# Binder design against a DUF4351 domain-containing protein

Target, a DUF4351 domain-containing protein from Paenibacillaceae: MELGQEEAFLQQDRADLLALLAIRFGTVPAGAADKIGEIGDLNRLQRLILAACNVPEWKLFEEELEEGEGSRRLVGERFNPIGNDL

Starting binder: SLGFLTEEQRRKLREAVESAKAQRKEGESDKVARIQMRAILRKVAREQGFSSEEAERIAQEIVAMQ

All structures and binding outcomes here are computed predictions, with no experiment behind them.

## Step 1: Lys43Leu

Lys43 sits in helix 2 of the starting binder, which has no reliable pose and hence no assignable contacts. How does Lys43Leu affect the bound state?

Result: Its predicted stability is about the same, so the start remains the running best. Leu43 rests against target Leu50, but this hydrophobic contact seems insufficient alone.

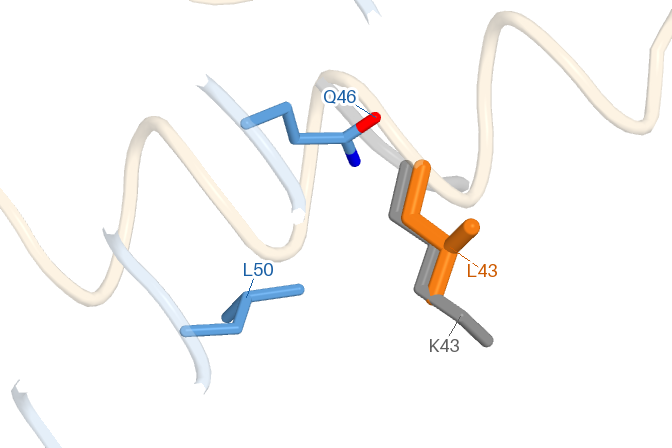
Lys43Leu with target Gln46 and Leu50, showing the old side chain in gray, the new in orange and target residues in blue. Each close-up shows one of several predicted models, with close polar atoms joined by dashes; only those that persist from model to model count as bonds in the text.

## Step 2: Arg46Lys

Binder Arg46, also in helix 2, has no established partner. Does the Arg46Lys variant outperform the running best?

Result: No, predicted binding is on par. Lysine keeps the positive charge and hydrogen-bonds to target Gln46, without evident benefit.

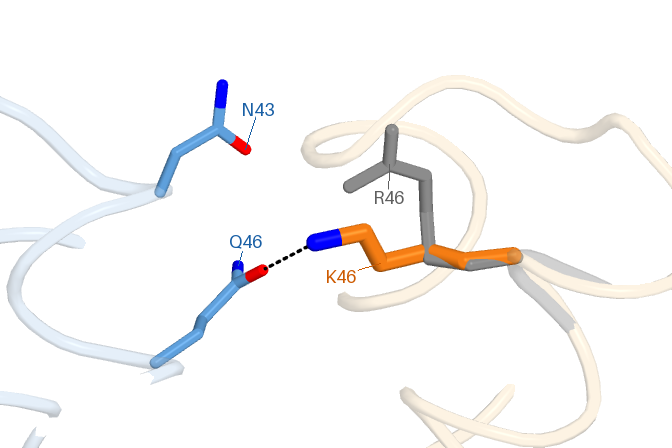
Arg46Lys with target Asn43 and Gln46, the old binder overlaid on the new pose.

## Step 3: Ile35His

Ile35 is a hydrophobic residue in binder helix 2. Does Ile35His retain, exceed or fall short of the running best's binding?

Result: It is predicted to fall short. Neither design docks convincingly, so contacts cannot explain the drop.

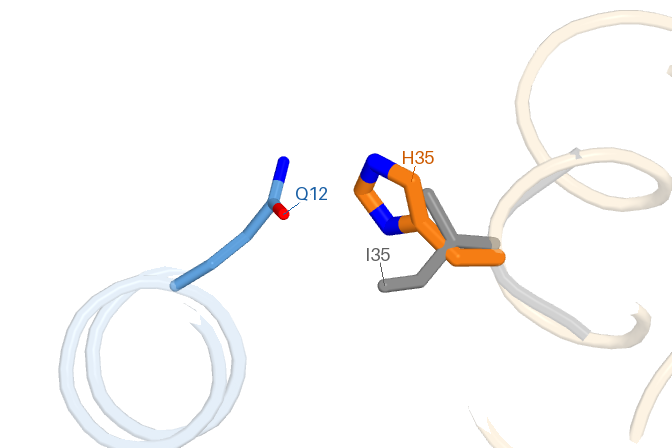
Ile35His with target Gln12, the old binder overlaid on the new pose.

## Step 4: Lys43Asn

This mutation puts a short, neutral amide in binder helix 2. Does Lys43Asn hurt binding?

Result: No, predicted binding is essentially unchanged, and the binder's placement stays uncertain.

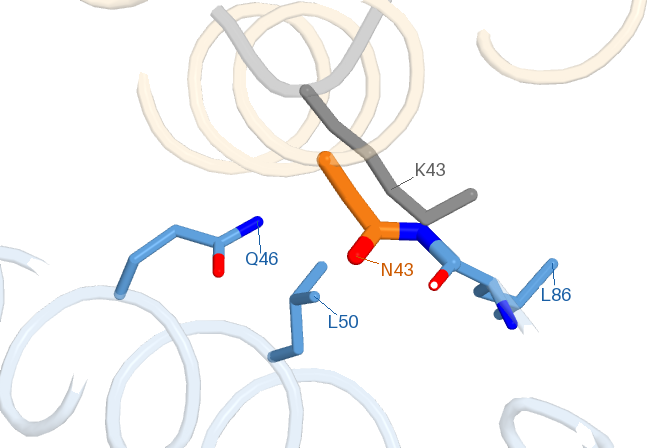
Lys43Asn with target Gln46, Leu50 and Leu86.

## Step 5: Arg57Asn

Arg57, in binder helix 3, has no defined contacts. What does Arg57Asn do to the bound state?

Result: Its modelled stability is about the same. Removing this positive charge does not settle the pose.

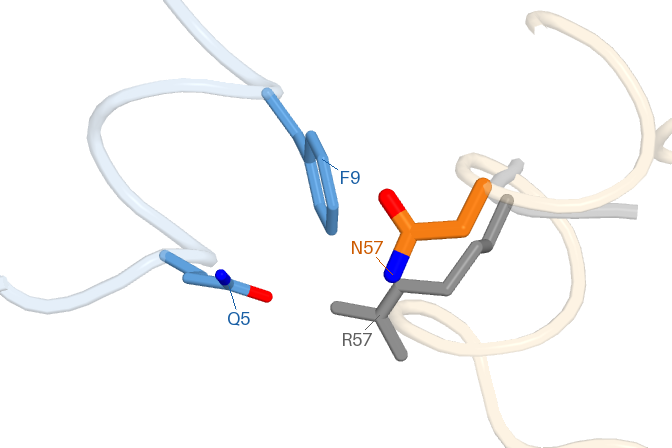
Arg57Asn with target Gln5 and Phe9.

## Step 6: Glu7Lys

Glu7Lys reverses a charge in binder helix 1. Does this variant outperform the running best?

Result: No, it is predicted to perform similarly, still without a dependable pose. The start remains the running best.

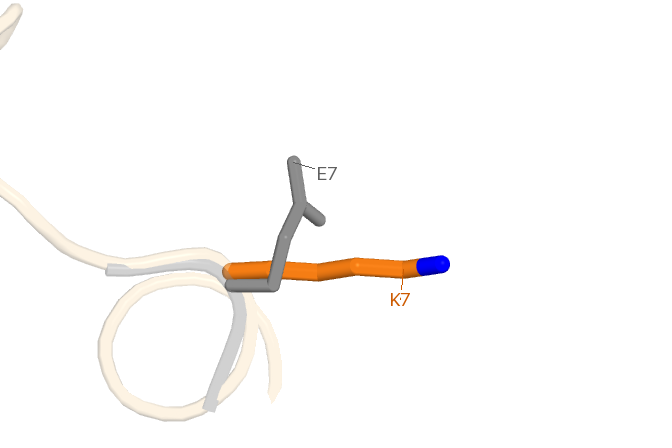
Glu7Lys, the old binder overlaid on the new pose, with no target residue close enough to draw.

## Step 7: Glu56Arg

Glu56, in binder helix 3, likewise has no assignable partner. Does Glu56Arg retain, exceed or fall short of the running best's binding?

Result: It far exceeds it in the prediction and becomes the running best. Arg56 packs against target Phe9, hydrogen-bonds to Gln12 and forms a salt bridge with Asp13. Glutamate was probably repelled by that aspartate, whereas arginine complements its charge and can lie against the aromatic ring.

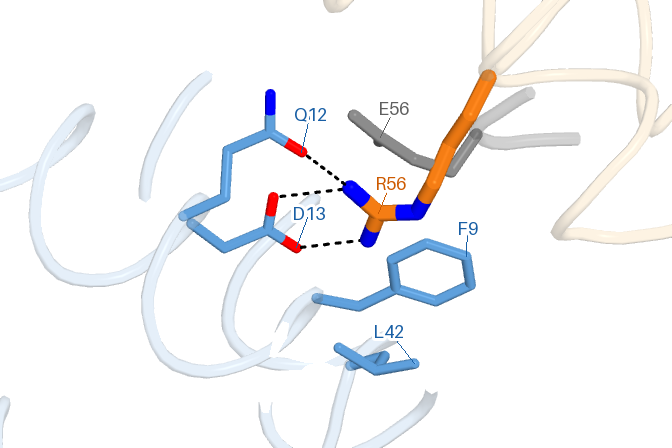
Glu56Arg with target Phe9, Gln12, Asp13 and Leu42.

## Step 8: Lys43Leu

With Arg56 in place, binder Lys43 only grazes target Gln46 and Leu50. Does Lys43Leu hurt binding here?

Result: Yes, predicted binding weakens, so lysine stays. Leu43 packs against target Leu50, but binder Glu53 loses its packing against target Gln5. That distant loss may outweigh the local gain.

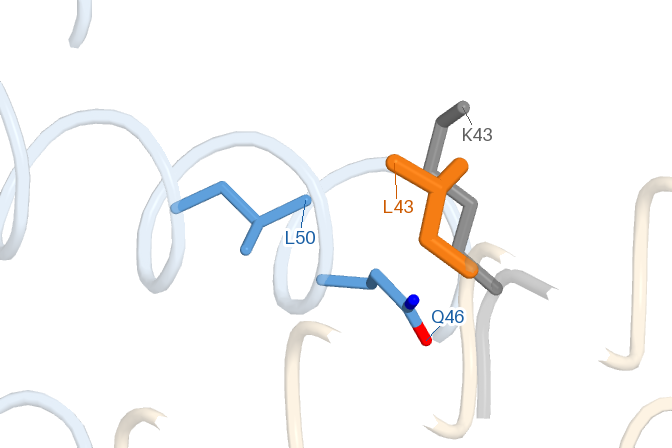
Lys43Leu with target Gln46 and Leu50.

## Step 9: Ala39Met

Ala39, in binder helix 2, touches target Leu50 and makes a backbone hydrogen bond to target Gln46. How does Ala39Met affect the bound state?

Result: The modelled bound state is destabilised. Met39 contacts target Gln46, Ile49 and Leu50, and binder Lys31 reaches target Ala19, but the backbone hydrogen bond is gone. The larger side chain may keep the helices from sitting closely.

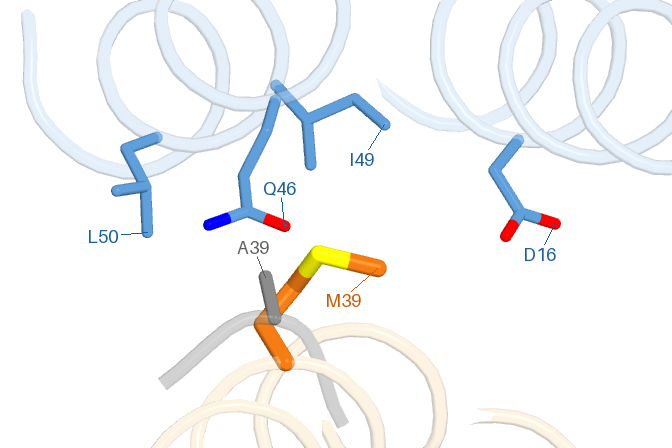
Ala39Met with target Asp16, Gln46, Ile49 and Leu50.

## Step 10: Arg56Trp

Binder Arg56 engages target Phe9, Gln12 and Asp13. Does the Arg56Trp variant outperform the running best?

Result: No, predicted performance is on par, and arginine stays. Trp56 packs against target Phe9 and Gln12 and hydrogen-bonds to Asp13. The pose shifts: binder Ser52 and Arg57 gain hydrogen bonds to target Asn43 and Gln5, respectively, while binder Ala39 and Arg42 lose theirs to target Gln46. A large, neutral hydrogen-bond donor can apparently stand in for arginine, though the rearrangement may contribute.

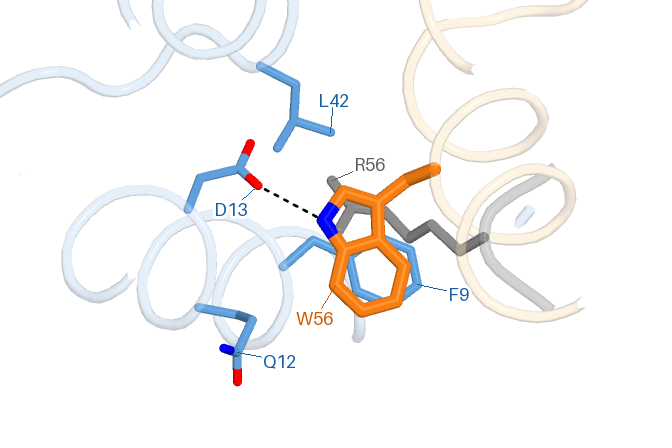
Arg56Trp with target Phe9, Gln12, Asp13 and Leu42.

## Step 11: Glu53Asn

Glu53, in binder helix 3, lies against target Gln5 and Phe9 and hydrogen-bonds to the former. Does Glu53Asn retain, exceed or fall short of the running best's binding?

Result: Predicted binding falls short. Asn53 keeps the hydrogen bond and the aromatic contact but no longer packs against target Gln5, suggesting that side-chain length matters here.

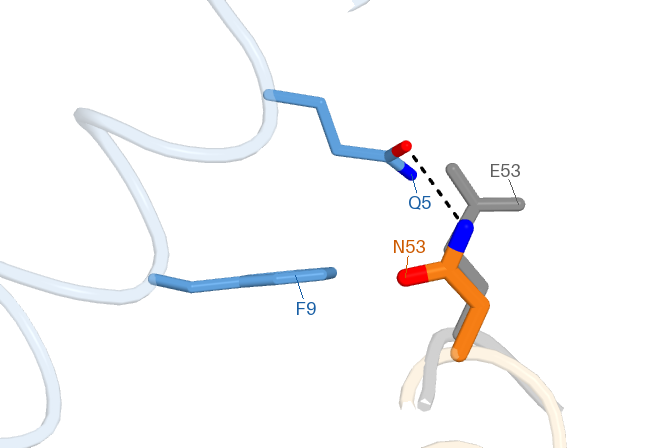
Glu53Asn with target Gln5 and Phe9.

## Step 12: Arg56Leu

Binder Arg56 combines packing against target Phe9 with polar bonds to Gln12 and Asp13. Does Arg56Leu hurt binding?

Result: Yes, it is predicted to. Leu56 keeps only target Phe9, and binder Glu53 lets go of target Gln5, although binder Gln60 gains a hydrogen bond to target Gln12. Unlike arginine and tryptophan, leucine offers target Asp13 no polar partner, which probably explains the difference.

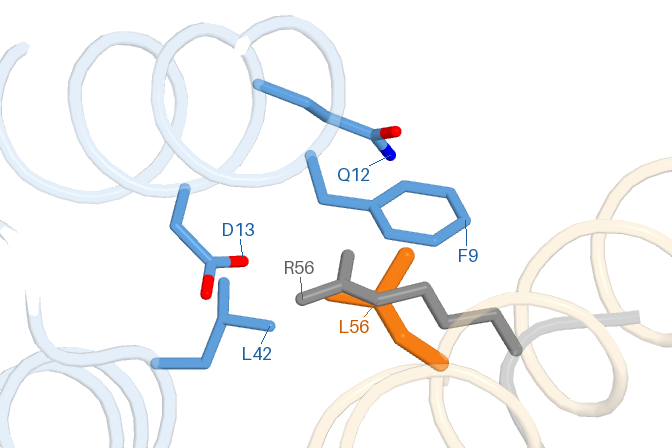
Arg56Leu with target Phe9, Gln12, Asp13 and Leu42.

## Step 13: Val32Asp

Val32, in binder helix 2, nestles against target Leu20 and Ile23. What does Val32Asp do to the bound state?

Result: The predicted bound state is greatly destabilised, and no reliable pose remains. The likely cause is the cost of stripping water from a charged group to place it on a hydrophobic patch.

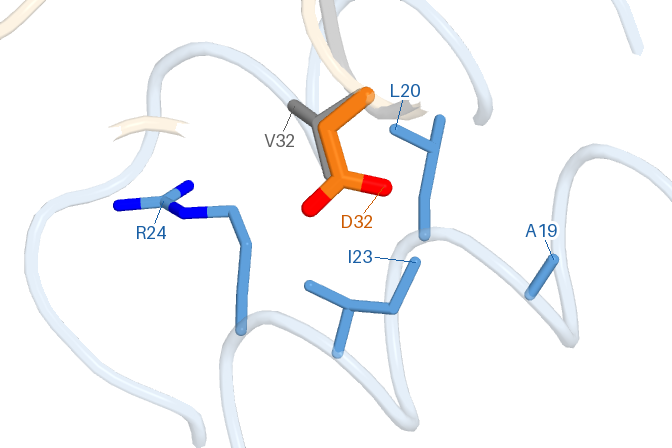
Val32Asp overlaid on the earlier pose, with target Ala19, Leu20, Ile23 and Arg24.

## Step 14: Arg42Ala

Arg42, in binder helix 2, forms a salt bridge with target Asp13 and a hydrogen bond with target Gln46. Does the Arg42Ala variant outperform the running best?

Result: Yes, by a large predicted margin, and it becomes the running best. Ala42 packs against target Gln46, while binder Arg38 takes over the salt bridge. Binder Ala39 trades its backbone hydrogen bond for packing against target Gln46 and Ile49. Binder Lys25 moves away from the like charge of target Arg24, and binder Val32 loses target Ile23. The small side chain plausibly lets helix 2 seat more snugly while a neighbour supplies the charge.

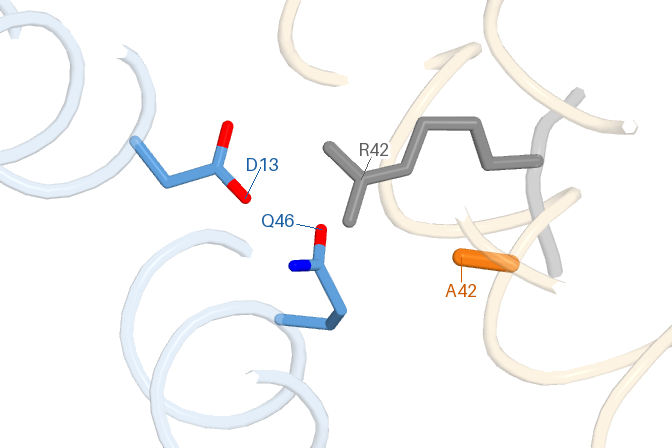
Arg42Ala with target Asp13 and Gln46.

## Step 15: Arg46Met

Binder Arg46 now leans on target Asn43. Does Arg46Met retain, exceed or fall short of the running best's binding?

Result: It is predicted to fall far short. Met46 only brushes target Asn43 and Gln46. Binder Arg38 loses its salt bridge to target Asp13, and binder Ala39 and Ala42 lose their packing against target Gln46. New contacts with target Ile23 and the Leu42 backbone do not compensate. A long, basic residue here may help position helix 2, consistent with the earlier tolerance of lysine.

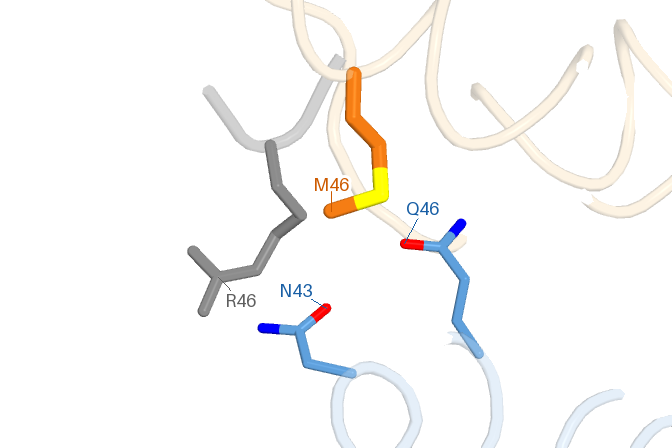
Arg46Met with target Asn43 and Gln46.

## Step 16: Lys43Leu

In the binder carrying Arg42Ala/Glu56Arg, Lys43 makes only glancing contact with target Leu50. Does Lys43Leu hurt binding here?

Result: No, it helps predicted binding and is kept. Leu43 packs against target Gln46, Arg47 and Leu50, although binder Arg46 loses its packing against target Asn43. The same mutation was neutral in step 1 and harmful in step 8. Only Arg42Ala separates this step from step 8, so the reseated helix probably gives leucine a fuller surface to cover.

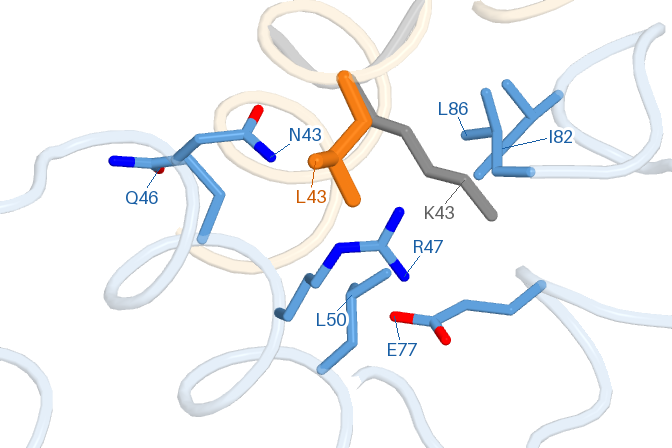
Lys43Leu with target residues including Gln46, Arg47 and Leu50, the old binder overlaid on the new pose.

## The best design

The best design carries Arg42Ala/Lys43Leu/Glu56Arg. It has a confidently modelled interface and is predicted to bind far better than the start.

Final binder: SLGFLTEEQRRKLREAVESAKAQRKEGESDKVARIQMRAILALVAREQGFSSEEARRIAQEIVAMQ

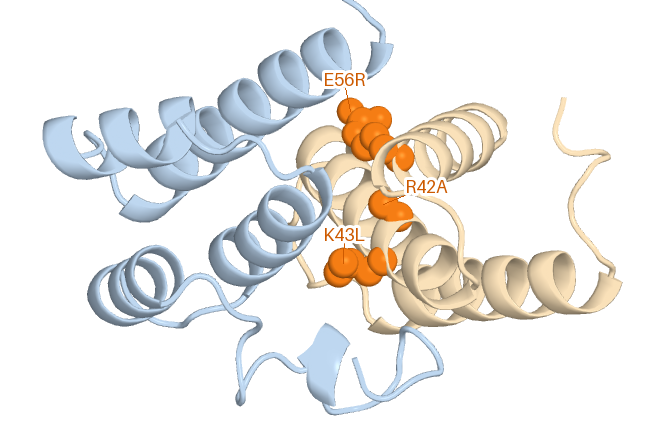
The final complex, with the target pale blue, the binder pale orange and the Arg42Ala/Lys43Leu/Glu56Arg side chains as orange spheres.

## What this target wants from a binder

On binder helix 3, the predictions favor a residue at position 56 that both covers target Phe9 and bonds to target Asp13: arginine, or comparably tryptophan. Binder Glu53 and Arg57 also lie against that phenylalanine, and glutamate at 53 fares better than asparagine despite nearby target Glu6.

On binder helix 2, they favor alanine at 39 and 42, against the surface around target Gln46, and leucine at 43 once position 42 is small. Binder Arg38 pairs with target Asp13 and Asp16. Hydrophobic binder residues extend the interface: Val32 meets target Leu20, Ile35 meets target Asp16 and Ile49, and Ile40 meets target Leu50 and Ile82. Binder Gln36 and Lys25 contact target Cys53 and Asn54, respectively, though neither was varied.

In the binder, the predictions disfavor acidic residues at 32 or 56, leucine at 56, histidine at 35 and methionine at 39 or 46. They also favor judging each mutation in context, because a neighbouring change can reverse its effect.